The starting design is a 64-residue minibinder that rests its second and third helices, and the loop between them, against a bacterial acylphosphatase.

Target: MNEDIYAVNLYVSGRVQGVGFRFYTVRVAKRFGITGWVRNLYDGRVEIYAEGRKPNVQGFIEEIKVGPPSAHVSNVVEHWKKIPKHHFGDFSITF

Starting design: MKSKIEIQRELFEQFKASDDRDEKRELMDKIADINIKADGPDFTSEEWREADNIAAIAYKEVNQ

The two are predicted to dock like this:
């Protein structure tokens, strides 16, 4: 049975680069069964593409808002869309 | 007592010296774990940059 798959683009602001954030994101994504990617942006933000079932994506986002101990997440912008199928088979850091 | 950056450096030396893919993955996971769990006082700004670079190099090798 096909069920709705959601994707979200997240833009994470704050003290979020060079504090283990991307590696934290990979760990959380695996825990929630999220596929996609995470990368640092040149403007100091972290960008995440996450796909999965809506409750899992929502739980993932809640952990992203916490971040690892050395991070300070000041804002998270969420751009949601429904997609016909997963575009990625895993979750990884892009450089 | 060893600082967290000294532990990272030692793990990275072991990573570079290993010829075993399973061992390299385990070492990469340990390196990443320290970066994830470190608190703000654990590293200076320069040490954060070093720790981030170590983790990125290990991650790239294991996953690419």
């Amino acid at each position: 049975m096909n069920e709705d798959i959601y994707a979200v683009n997240l833009y994470v602001s704050g003290r979020v680069q060079g504090v283990g954030f991307r590696f934290y994101t990979v760990r959380v994504a695996k825990r929630f069964g999220i596929t996609g990617w995470v990368r640092n942006l040149y403007d100091g933000r972290v960008e995440i593409y996450a796909e999965g079932r809506k409750p899992n994506v929502q739980g993932f986002i809640e952990e992203i808002k916490v971040g690892p101990p050395s991070a300070h997440v000041s804002n998270v912008v969420e751009h949601w869309k429904k997609i016909p199928k997963h575009h990625f088979g895993d979750f990884s850091i892009t450089f | 007592m060893k600082s967290k950056i000294e532990i990272q450096r030692e793990l990275f030396e072991q990573f570079k010296a290993s010829d075993d893919r399973d061992e390299k993955r385990e070492l990469m996971d340990k390196i990443a774990d320290i970066n994830i769990k470190a608190d703000g006082p654990d590293f200076t700004s320069e040490e954060w940059r070093e720790a981030d670079n170590i983790a990125a190099i290990a991650y790239k090798e294991v996953n690419q």

Binder Ala32, Ile36, Ala55 and Tyr59 gather around target Phe23, while binder Asp33 and Asp52 pair with target Arg27 and Arg22, respectively. The binder's loop makes backbone hydrogen bonds to target Ser70. All structures and effects here are computed, and no binding has been measured. Each variant is made from the baseline, the best design so far.

What happens with D29A and K60I, given that binder Asp29 has a backbone hydrogen bond to target Arg27 and binder Lys60 lies against target Phe95?

Prediction: Predicted affinity falls sharply. No reliable pose emerges, so contacts cannot show which mutation is responsible.

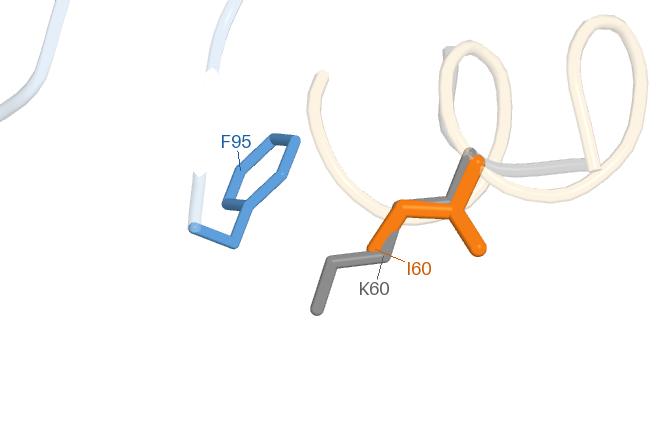
K60I near target Phe95, overlaid on the earlier pose, with the old side chain gray, the new one orange and target residues blue. The close-ups each come from a single predicted structure, whose polar contacts are dashed; the discussion ignores those that don't recur across predictions.

Binder Ala32 touches target Phe23, and binder Asp52 meets target Gly18 and Arg22. How do A32D and D52N fare?

Prediction: The calculation strongly disfavors them and cannot place the binder confidently. Putting a charge beside an aromatic ring and neutralizing a salt bridge partner could both be costly.

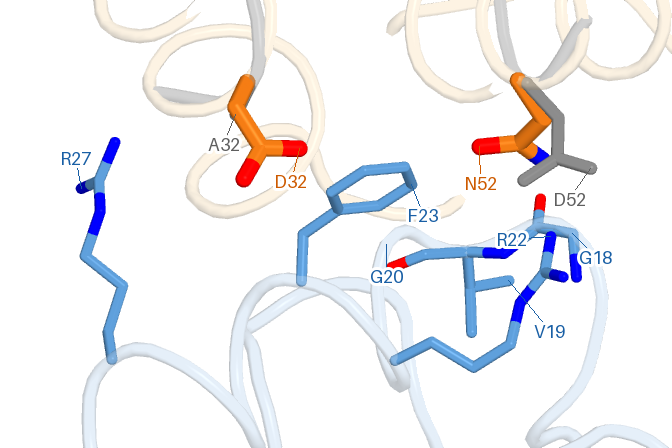
A32D and D52N on the earlier pose, near target Gly18, Arg22 and Phe23.

What about D29E and A55N, where the old side chains sit beside target Arg27 and Phe23, respectively?

Prediction: Predicted affinity decreases. Binder Glu29 adds a salt bridge to target Arg27, but target Phe23, while touching the new asparagine, loses binder Ala32. The larger, polar amide may disturb packing around the ring.

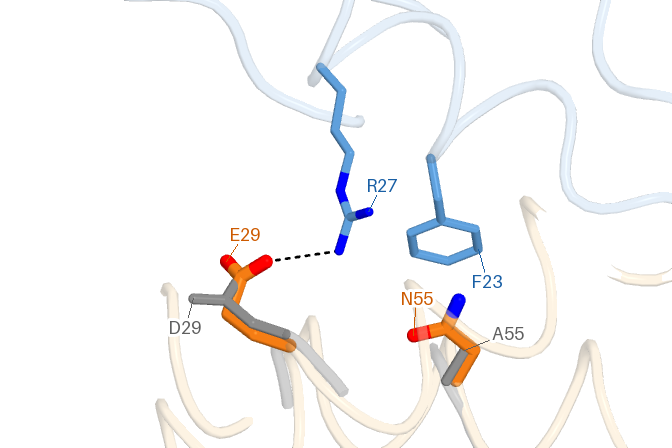
D29E and A55N with target Phe23 and Arg27.

Suppose the same neighbors of target Arg27 and Phe23 undergo D29T and A55M. What follows?

Prediction: This variant is predicted to be very damaging and has no dependable pose. Methionine is nonpolar, so size may matter at binder position 55, although D29T could also be responsible.

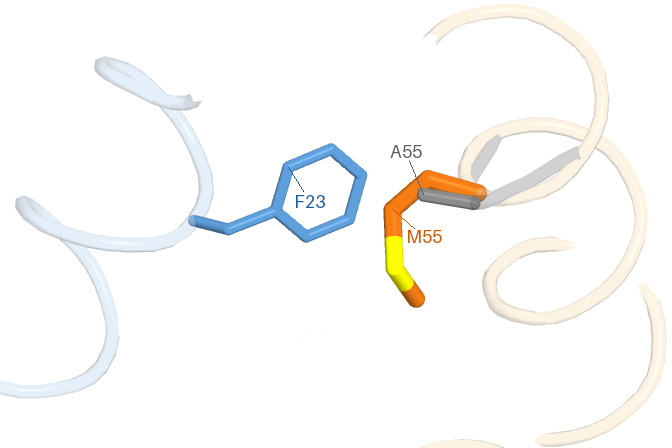
A55M on the earlier pose, beside target Phe23.

Binder Lys37 grazes target Pro69, and binder Asp39 makes a backbone hydrogen bond to target Ser70. What do K37R and D39V do?

Prediction: Predicted affinity falls. Both new residues keep the old contacts, which leaves the decline unexplained.

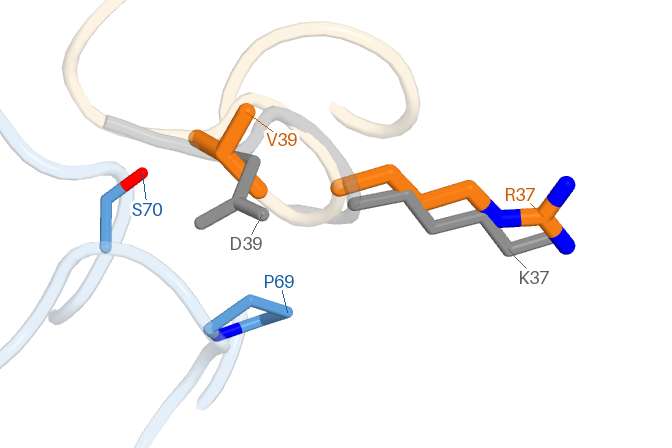
K37R and D39V with target Pro69 and Ser70.

How does D29Q, at the backbone bond to target Arg27, combine with K60I, at the contact with target Phe95?

Prediction: Predicted affinity decreases steeply, and the pose is uncertain. Both variants containing K60I fare badly, casting suspicion on this branched side chain, but both also remove binder Asp29.

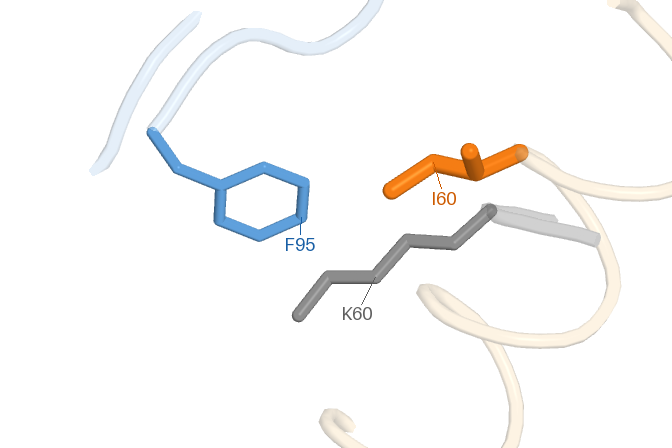
K60I beside target Phe95.

Binder Ala32 touches target Phe23, while binder Asn35 only brushes target Val19 and Gly20. What comes of A32I and N35T?

Prediction: Predicted affinity rises, and this variant becomes the baseline. Each new residue keeps its predecessor's partners. Isoleucine plausibly covers the aromatic ring more fully than alanine, though the threonine may contribute too.

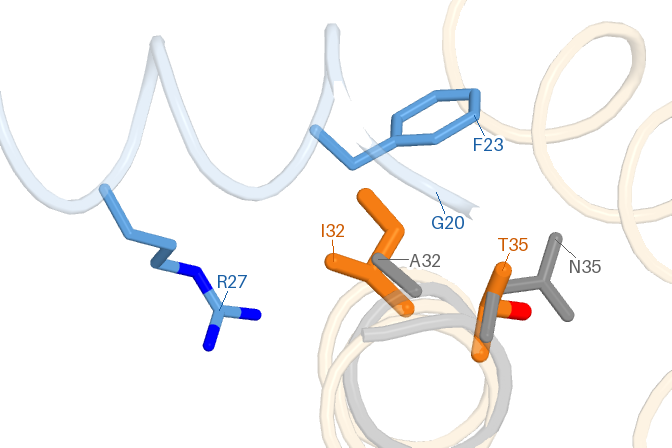
A32I and N35T with target Gly20, Phe23 and Arg27.

Binder Asp39 now only skims target Pro69 and Ser70, and binder Ala56 rests on target Phe95. What is the effect of D39A with A56D?

Prediction: The pair is disfavored by the calculation. Binder Ala39 makes a backbone hydrogen bond to target Ser70, and binder Asp56 forms a salt bridge with target Arg22 while still touching Phe95. Stripping water from a carboxylate beside that ring may cost more than the bridge returns.

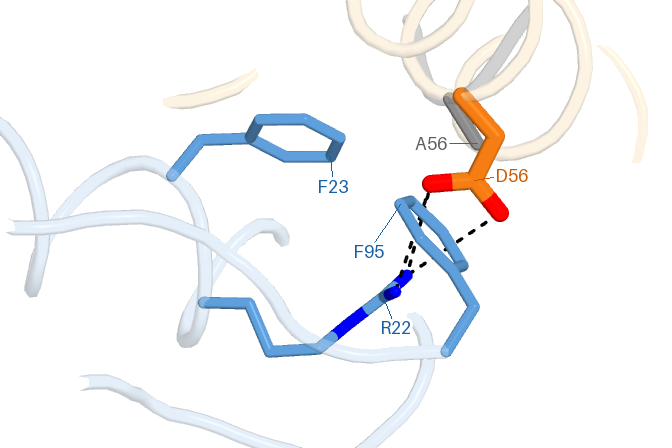
A56D with target Arg22, Phe23 and Phe95.

What if D39A instead accompanies D52E, whose original aspartate touches target Gly18 and pairs with target Arg22?

Prediction: This combination is predicted to be advantageous, and both mutations join the baseline. Binder Glu52 keeps those contacts and adds hydrogen bonds to the backbone of target Val19 and Gly20. Binder Ala39 bonds to target Ser70, and binder Ile32 gains contact with target Arg27. Glutamate's extra reach probably helps, although neither mutation is tested alone.

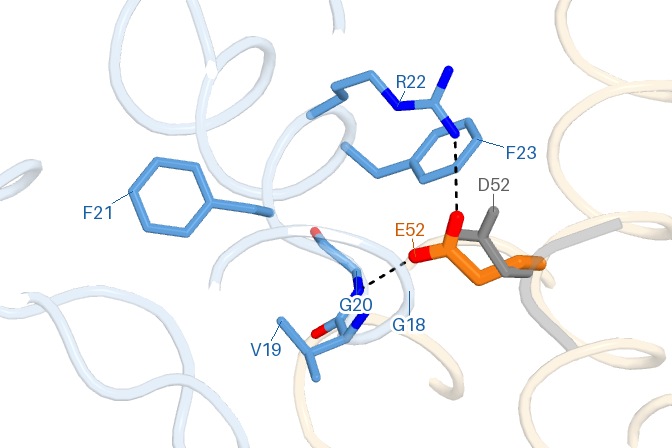
D52E with target Gly18, Val19, Gly20 and Arg22.

Binder Ala55 and Lys60 lie against target Phe23 and Phe95, respectively. How does the design respond to A55T and K60H?

Prediction: Predicted affinity decreases. Both positions keep their partners, but binder Ile32 loses target Phe23, and binder Ala56 and Tyr59 lose target Phe95. The new shapes may hold their neighbors away from the rings.

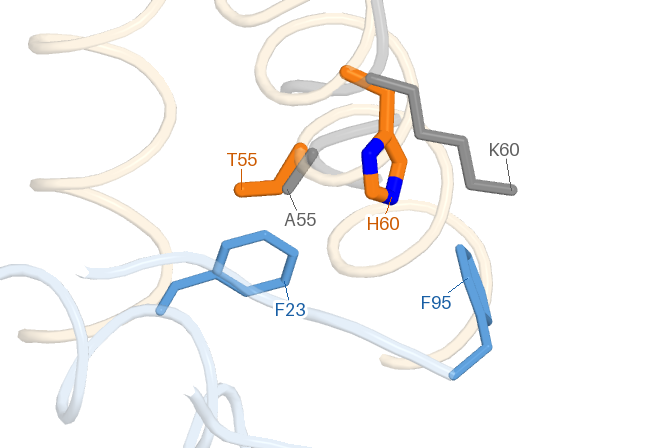
A55T and K60H with target Phe23 and Phe95.

Binder Tyr59 contacts target Phe23, Ile93 and Phe95 and hydrogen-bonds to the Ile93 backbone. What results from Y59W together with K60V, next door on target Phe95?

Prediction: Predicted affinity falls a long way, and the binder shifts. Its Trp59 lies on target Thr94 and Phe95, its Val60 has no lasting contact, and its second helix trades old contacts for new ones. Tryptophan is bulkier and lacks tyrosine's hydroxyl, which may unseat this end.

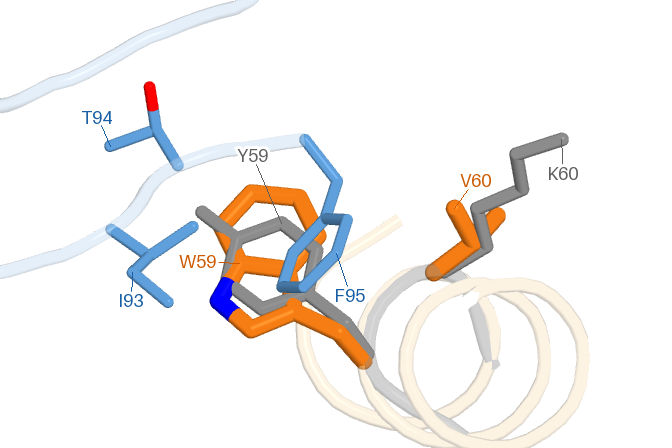
Y59W and K60V near target Ile93, Thr94 and Phe95, with the old binder overlaid on the new pose.

Binder Gly40 has a backbone hydrogen bond to target Ser70, and binder Trp48 touches target Val19 and Ser70. Where do G40E and W48F lead?

Prediction: The variant is predicted to be damaging. Binder positions 39 and 40 lose their bonds to target Ser70, and binder Phe48 misses target Val19, although binder Glu52 gains packing against target Gly20. The loop may need glycine's flexibility, the larger ring's support, or both.

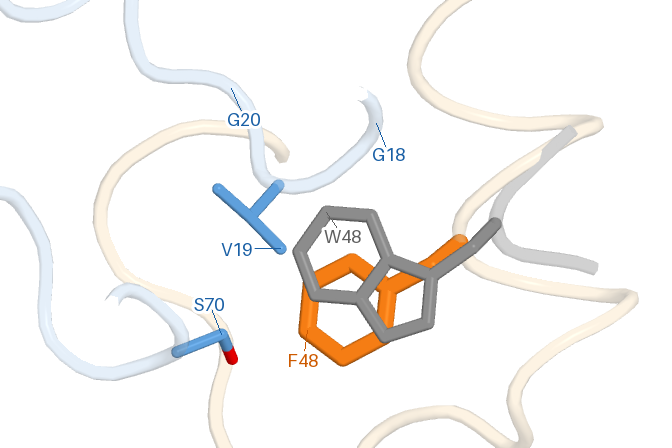
W48F with target Val19 and Ser70.

What do I32Y and E52A bring, given that the isoleucine touches target Phe23 and Arg27, and the glutamate engages target Gly18 through Gly20 and Arg22?

Prediction: They are heavily disfavored by the calculation, with no trustworthy pose. Alanine cannot supply glutamate's polar bonds, and tyrosine may crowd the interface.

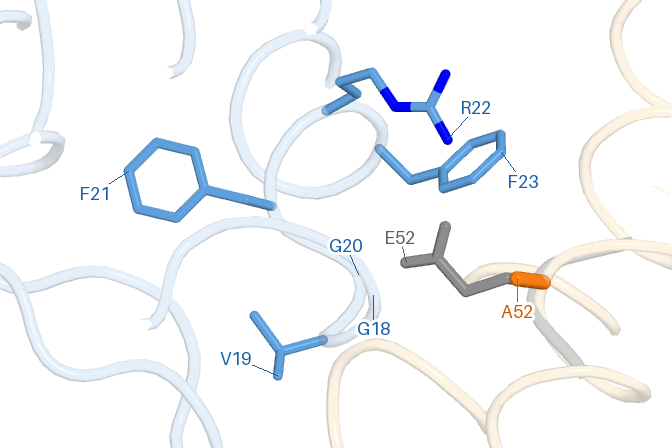
E52A on the earlier pose, near target Val19, Gly20 and Arg22.

And if I32Y, again at target Phe23 and Arg27, comes with T35S, where the threonine lightly touches target Gly20?

Prediction: Predicted affinity again decreases greatly, leaving the pose unresolved. Since T35S is a small change at a marginal contact, an oversized tyrosine is the likelier cause.

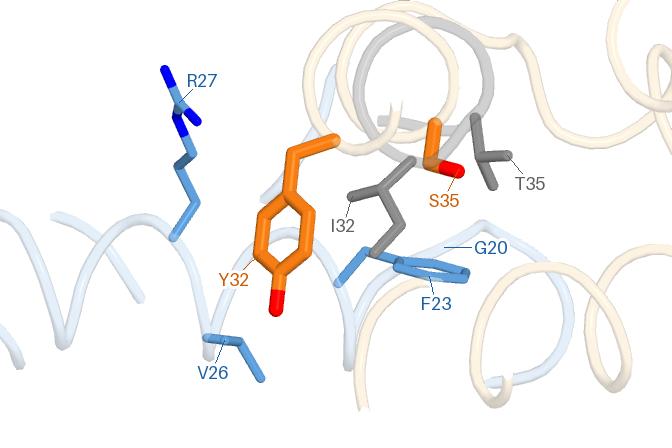
I32Y and T35S with target Gly20, Phe23 and Arg27.

Binder Ile36 nestles against target Phe23, Tyr24 and Arg27, while binder Tyr59 spans target Phe23, Ile93 and Phe95. How do I36F and Y59M perform?

Prediction: They are predicted to be severely damaging, and no convincing pose is found. Phenylalanine may be too bulky, and methionine lacks tyrosine's ring and hydroxyl, but their effects cannot be separated.

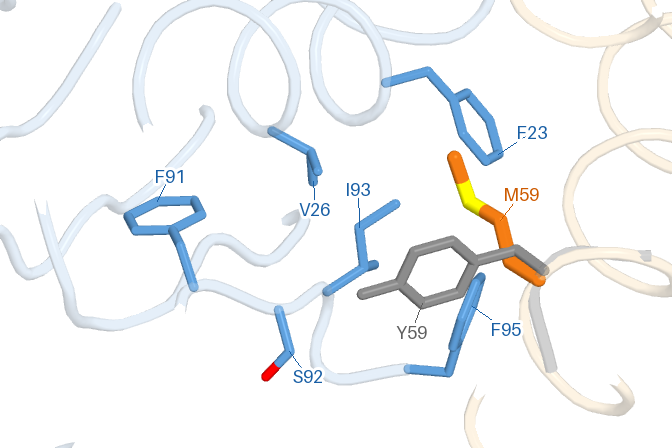
Y59M on the earlier pose, near target Phe23, Ile93 and Phe95.

In the baseline, binder Asp29 holds target Arg27 by both a backbone hydrogen bond and a salt bridge, and binder Lys60 meets target Phe95. What follows from D29Y and K60Q?

Prediction: Predicted affinity falls. Binder Tyr29 leans on target Arg27 without either bond, binder Gln60 retains target Phe95, and binder Tyr59 exchanges target Phe23 for Val26. The lost bonds or the altered packing could account for the decline.

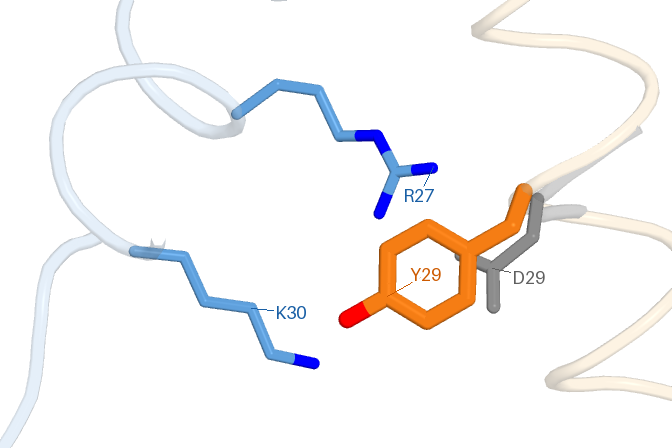
D29Y with target Arg27 and Lys30.

The best design overall carries A32I, N35T, D39A and D52E. Its predicted affinity is far above that of the start, and its interface is modelled with confidence.

Final design: MKSKIEIQRELFEQFKASDDRDEKRELMDKIIDITIKAAGPDFTSEEWREAENIAAIAYKEVNQ

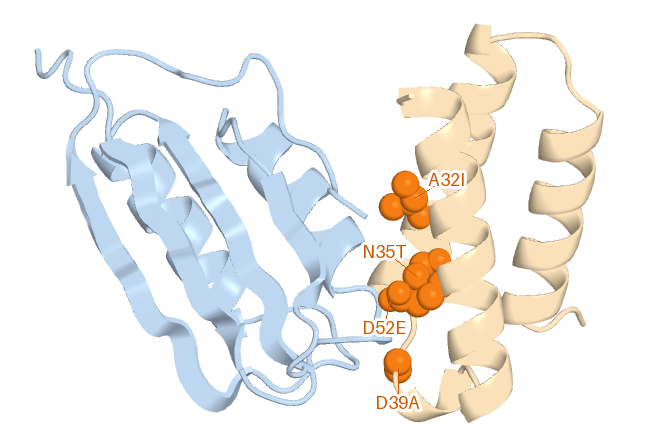
The final complex, with the target pale blue, the binder pale orange and side chains that differ from the start as orange spheres.

Against this target, the predictions favor a close nonpolar fit around its Phe23, supplied by isoleucines at binder positions 32 and 36, a small alanine at 55 and tyrosine at 59. That tyrosine also bonds to the backbone of target Ile93 and joins binder Ala56 and Lys60 on target Phe95.

Around this core, they favor acidic side chains: binder Asp29 and Asp33 for target Arg27, and binder Glu52, long enough to reach both target Arg22 and the backbone of Val19 and Gly20. Small loop residues at binder positions 38 to 40, alongside binder Trp48, hold target Ser70.

Because mutations come in pairs, the cautions are inferences. The predictions argue against putting charge at binder positions 32 or 56, placing aromatic rings at 32 or 36, enlarging 40 or 55, removing the acids at 29 or 52, and replacing binder Trp48, Tyr59 or Lys60.